An aspartate on the target is held three ways by the starting nanobody: a tyrosine rests against it, an arginine pairs with its charge, and a leucine hydrogen-bonds to it, backbone to backbone. The target is a polymerase beta nucleotidyltransferase domain-containing protein from the Terrabacteria group.

Target sequence: MKNIETIALEVINEYPIKRAAFFGSAARGDMTATSDIDMLVEFLPDTRGILFFSLQIDLEEAFNRTVDLITFDALQHEAKEQFKKNVRQDVRIIYEREN

Starting nanobody: QVQLAESGGGLVQPGGSLRLSCSASGGIDLDGYTGWYRQAPGKQRELVASITRRRGSRTNYADSVKGRFTISRDNVEKRVYLEMNNLKPEDTAVYYCNAFRRNDQYWGQGTQVTVSS

The predicted pose of the binder on its target:
């Protein structure tokens, strides 16, 4: 049985990702057996958003669970300030490309 | 040092076809992520098509090229192709191959595609 970080990284390495993180219960380490997996992602420039749903599907297949995927850019522009603050409190970066 | 090479660009009339090819130096497999990007003069570079190595390989296309372009991988020839059909003047750009290997990103120097009557 692989941990969720290992599963996520196997998928992420197949995509042009700048950085990726868990948030919510996945970041805190207090997930239940039925919890959704909450993730943040930033794609490398020039992808124009066309890879978002492909990545979500691949992550959901790899985890065999629902993945709530949002981008760091979408979080930055989120109008609900309390949601934005709550997400930022429980972020754990699992991948970041140096360049 | 991995070097990517694109080929197959050229001048073609509207409605025509071209097949772009991408390979890596030293006969190295392109068996991970490969993307075709394009950049027209004065515009930002944009992803046009991609293929991943994930089990069951997945392809993705920009809306502007769906149904006209096809990305594919040939494991024997160790190449990734972009078949471009029904070309339009809007497809005029330099096309770049992008690939990852061992967590490093590589770009080719680009091949010009010009669609003009």
């Amino acid at each position: 049985m692989k941990n969720i970080e290992t599963i996520a990284l196997e998928v992420i390495n197949e995509y042009p990702i700048k950085r990726a993180a868990f948030f919510g219960s996945a970041a805190r380490g207090d997930m239940t057996a039925t919890s959704d997996i909450d993730m943040l992602v930033e794609f490398l420039p020039d992808t124009r958003g066309i890879l978002f749903f492909s990545l979500q599907i691949d992550l959901e297949e790899a985890f065999n669970r629902t993945v709530d995927l949002i981008t760091f850019d979408a979080l930055q522009h989120e109008a609900k300030e309390q949601f934005k603050k709550n997400v930022r409190q429980d972020v754990r970066i699992i991948y970041e490309r140096e360049n | 040092q991995v070097q990517l090479a694109e080929s197959g660009g050229g001048l073609v009339q509207p409605g025509g076809s071209l097949r772009l090819s991408c390979s890596a130096s030293g006969g190295i497999d392109l068996d991970g992520y490969t993307g075709w990007y394009r950049q027209a003069p004065g515009k930002q570079r944009e992803l046009v098509a991609s293929i991943t190595r994930r089990r069951g390989s997945r392809t993705n296309y920009a809306d502007s090229v769906k149904g006209r372009f096809t990305i594919s991988r040939d494991n024997v020839e160790k190449r990734v192709y972009l078949e471009m059909n029904n070309l339009k003047p809007e497809d005029t750009a330099v096309y770049y191959c992008n690939a990852f290997r061992r967590n490093d990103q590589y770009w080719g120097q680009g091949t010009q595609v010009t669609v003009s009557s």

All structures and binding outcomes here are predictions, untested by experiment. Numbering runs sequentially along each chain, without an antibody scheme.

That aspartate is target D46, and its partners are binder framework residues Y37, R45 and L47. Every mutation is made in the binder, on the best design so far, called the incumbent.

The first mutant is G32S+Y33W, and predicted binding drops. In CDR1, G32 grazes target E14 and Y33 rests on target P16. The mutant cannot be placed reliably, so the bulkier ring and the loss of glycine's flexibility both remain suspects.

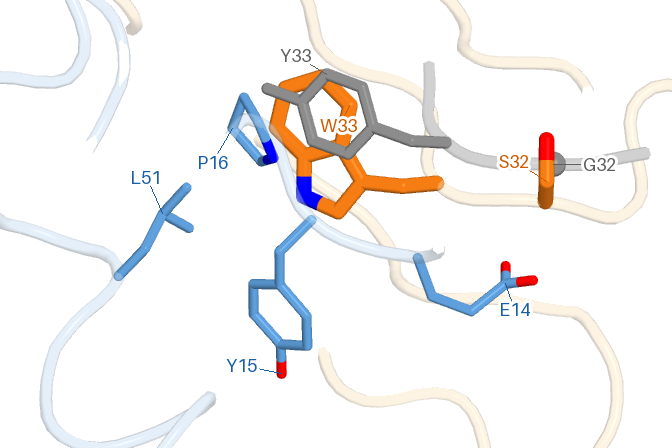
G32S+Y33W near target E14, Y15, P16 and L51, with old side chains gray, new ones orange and target residues blue. In every panel, a dashed line is a polar contact in that particular model; only those that persist from model to model count as bonds in the text.

The R54Y+F100W mutant shows poorer predicted binding. R54 in CDR2 lies against target E14, and F100 in CDR3 against target P16, L44 and R97. Tryptophan may be too large there, but no dependable structure emerges to check this.

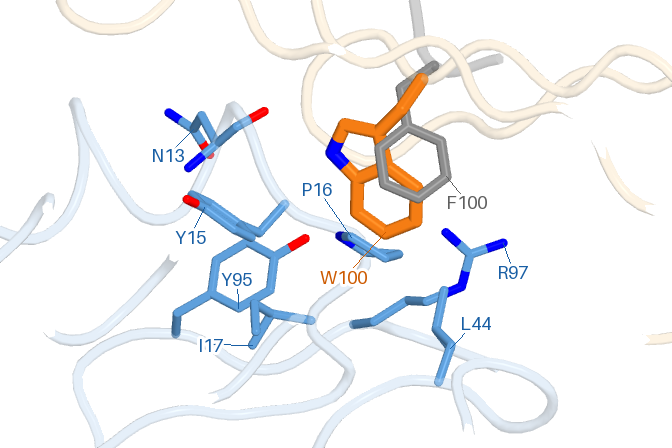
F100W among target P16, L44, R97 and their neighbors.

For S50N+R53G, modelled binding is lower. These CDR2 residues only brush the target, S50 at L51 and R53 at E14. Such light contacts do not explain the loss, and the mutant's placement is uncertain.

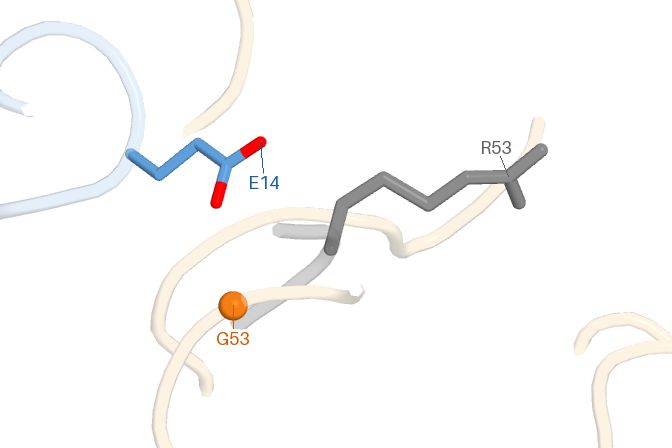
R53G beside target E14.

With N103G, predicted binding holds steady. The CDR3 asparagine's side-chain hydrogen bonds to target Y95 and R97 disappear, while a backbone bond to R97 survives. The side chain therefore looks dispensable, though the starting design remains the incumbent.

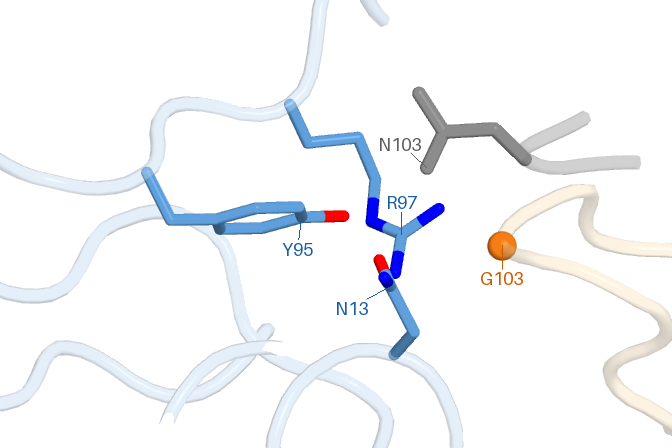
N103G near target N13, Y95 and R97.

The T52V+R58Y mutant shows far poorer predicted binding. Binder T52 skims target E14 and Y15, whereas R58 forms salt bridges with target D58 and E61. Removing a positive charge from this acidic patch is a plausible cause, but there is no reliable pose, and valine may contribute.

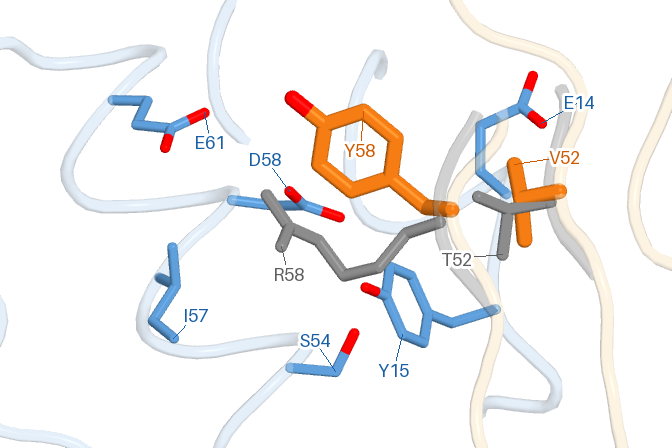
T52V+R58Y laid onto the incumbent's pose, near target E14, Y15, D58 and E61.

For R54Y+N103D, computed binding is steady. Tyrosine trades the arginine's contact with target E14 for target V11, D58 and A62. Aspartate keeps the hydrogen bond to target Y95 and the backbone bond to target R97. The reshuffle brings no net gain and is set aside.

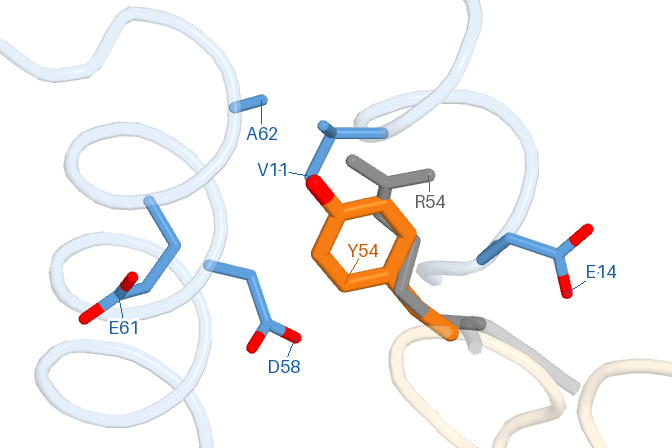
R54Y with target V11, E14, D58, E61 and A62.

With F100M+N103G, predicted binding rises, giving a new incumbent. Methionine keeps target P16, leaves L44 and R97, and reaches Y15. Glycine retains the backbone bond to target R97 and adds one to the backbone of target N13. Since N103G alone is neutral, the flexible methionine probably supplies the gain, by itself or together with glycine.

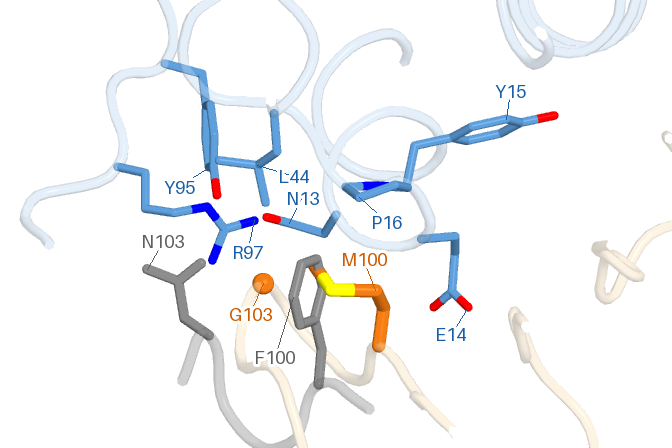
F100M+N103G near target N13, Y15, P16, L44 and R97.

The Y33L mutant shows far better predicted binding and becomes the incumbent. Tyrosine touches target P16 and L51; leucine touches target Y15 and L51. A smaller hydrophobic side chain may let the surfaces settle together. Binder R53 and M100 now reach target E14, although salt bridges from binder E46 to target R48 and binder R58 to target E61 are lost.

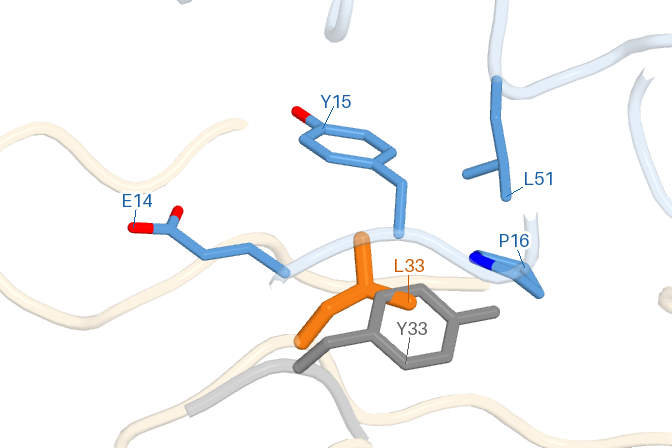
Y33L among target E14, Y15, P16 and L51.

For R55E+G56S, modelled binding is higher, and both mutations are carried forward. Neither CDR2 position contacts the target consistently, before or after, so the effect is presumably indirect, through loop shape or charge. Elsewhere, binder L33 gains target P16, and binder R53 stops packing against target E14.

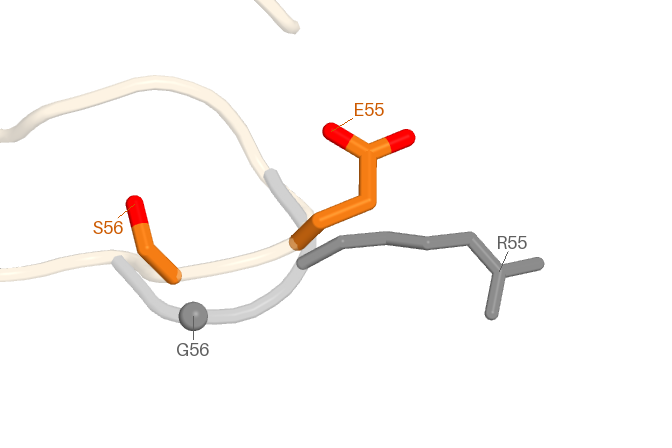
R55E+G56S, with no target residue close enough to draw.

With S50N, predicted binding drops sharply, and no trustworthy pose remains. Serine makes only glancing contact with target L51, yet this single mutation is costly. A light contact can evidently mark a sensitive position, perhaps one with no room for a larger side chain.

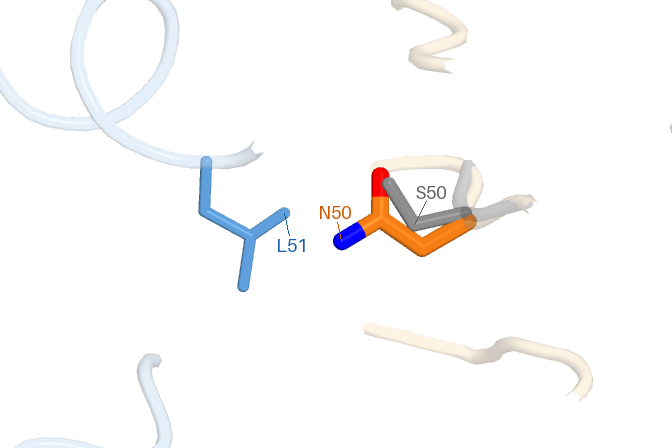
S50N laid onto the incumbent's pose, beside target L51.

The R58Y+M100L mutant shows poorer predicted binding and docks differently. Tyrosine still lies against target I57 but cannot make the arginine's salt bridge to target D58. Leucine meets target E14, Y15 and P16, just as methionine does. The lost charge is the likelier cause, though the mutations are not separated.

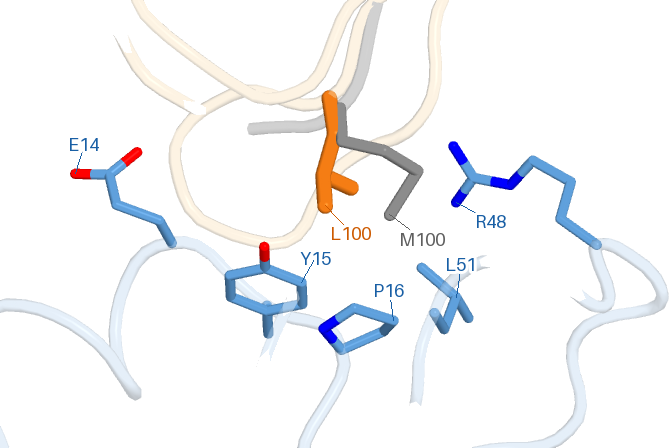
M100L near target E14, Y15 and P16, with the old binder laid onto the new pose.

For L33I+R53K, computed binding is much lower. Isoleucine, branched nearer the backbone, keeps target Y15 but exchanges P16 and L51 for E14. In this incumbent, R53 forms salt bridges with target E14, D58 and E61, while lysine, lacking arginine's broad guanidinium group, finds no lasting partner. Either loss could account for the fall.

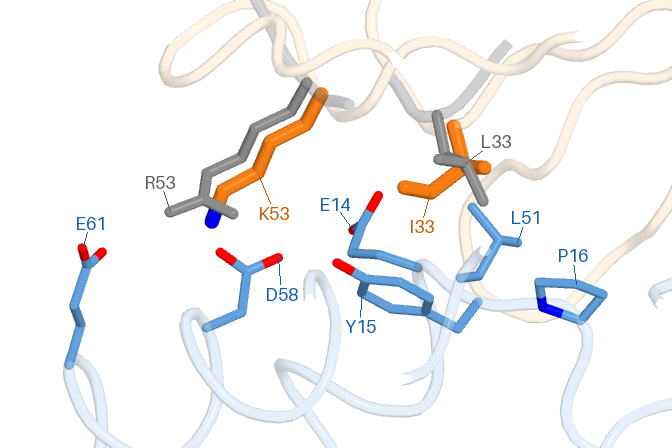
L33I+R53K with target E14, Y15, P16, L51, D58 and E61.

With R102K+G103P, predicted binding drops. Lysine presses against target N13 and E14, where arginine only grazes N13. Proline keeps the backbone bond to target R97 but loses the one to target N13, possibly because it has no amide hydrogen and restricts the loop's shape.

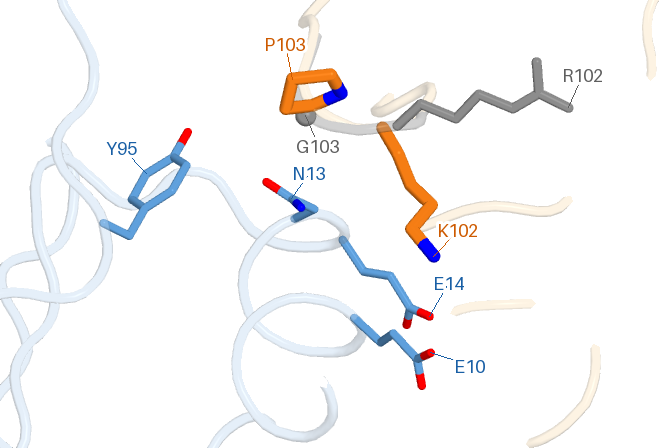
R102K+G103P near target E10, N13, E14 and Y95.

The R102K mutant shows unchanged predicted binding and is not kept. Both side chains merely brush target N13. Isolating this mutation points to proline as the likely problem in the previous pair.

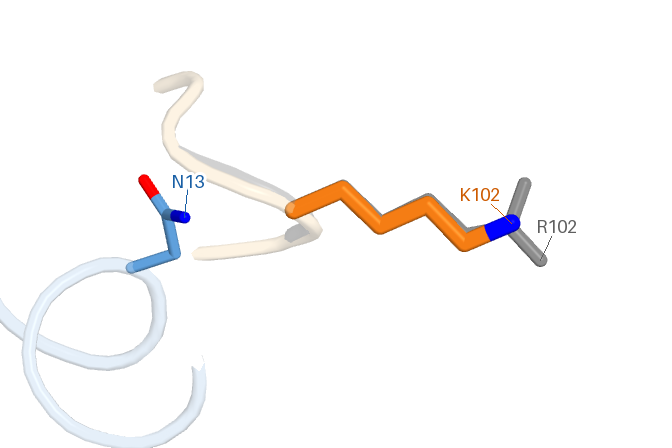
R102K beside target N13.

For T52S, modelled binding is steady, and the incumbent stays. Losing the methyl group removes a faint contact with target Y15 and leaves another with target S54. Binder R58 replaces binder N60 in hydrogen-bonding to that serine, apparently an even trade.

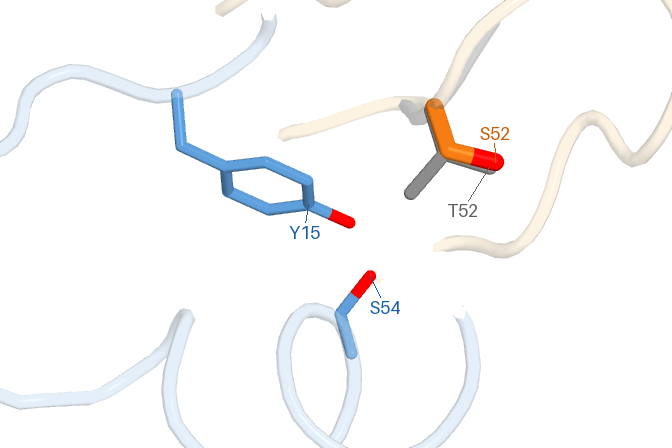
T52S with target Y15 and S54.

With R58K+R102G, predicted binding drops steeply. Lysine keeps target I57 but loses the salt bridge to target D58, while glycine skims target N13 and E14. The binder shifts, so that Y37 loses its packing and R45 its salt bridge at target D46. Positive charge alone may not suffice at binder position 58, though glycine could also loosen CDR3.

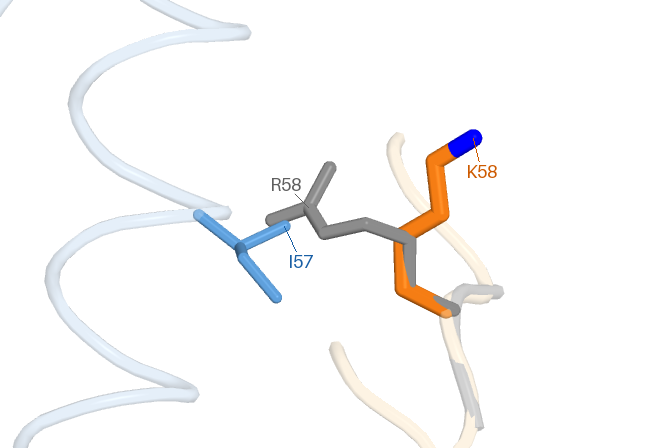
R58K beside target I57, with the old binder laid onto the new pose.

The S50K mutant shows far poorer predicted binding and cannot be placed with confidence. A long, charged side chain replaces the small serine beside hydrophobic target L51. Together with S50N, this suggests that space here is tight.

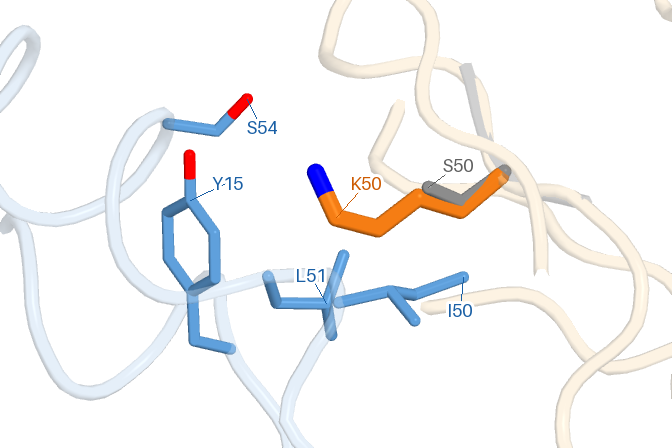
S50K laid onto the incumbent's pose, near target Y15, I50, L51 and S54.

The best design overall is Y33L+R55E+G56S+F100M+N103G, which has a confidently modelled interface and far better predicted binding than the start.

Final sequence: QVQLAESGGGLVQPGGSLRLSCSASGGIDLDGLTGWYRQAPGKQRELVASITRRESSRTNYADSVKGRFTISRDNVEKRVYLEMNNLKPEDTAVYYCNAMRRGDQYWGQGTQVTVSS

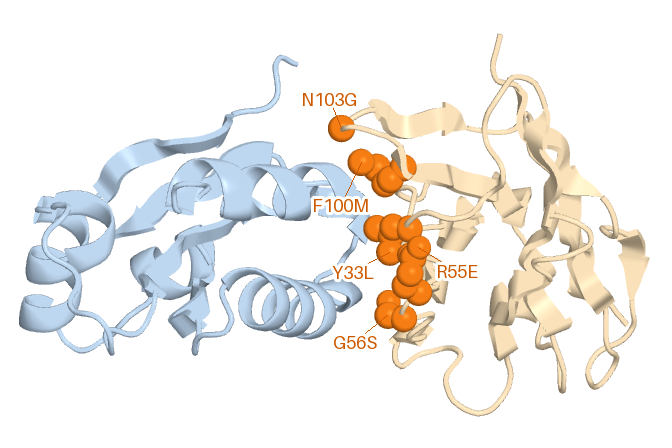
The final complex, with the target pale blue, the binder pale orange and the mutated side chains as orange spheres.

The predictions favor a binder that covers target Y15, P16 and L51 with medium-sized, nonaromatic hydrophobic side chains: leucine at binder position 33 most clearly, and methionine at 100. They favor arginines at binder positions 53 and 58 against the target's acidic E14, D58 and E61, although each is replaced only in double mutants. Binder G103 suits backbone bonding to target N13 and R97, and binder E55 and S56 seem to help indirectly as a pair. Framework Y37, R45 and L47, never mutated, hold target D46, with the leucine also covering target T47, I50 and L51.

The clearest thing to avoid is a larger side chain, such as asparagine or lysine, at binder position 50. On the weaker evidence of paired mutations, the predictions also disfavor proline at binder position 103, tryptophan at 33 or 100, isoleucine at 33, and replacing either bridging arginine, even with lysine.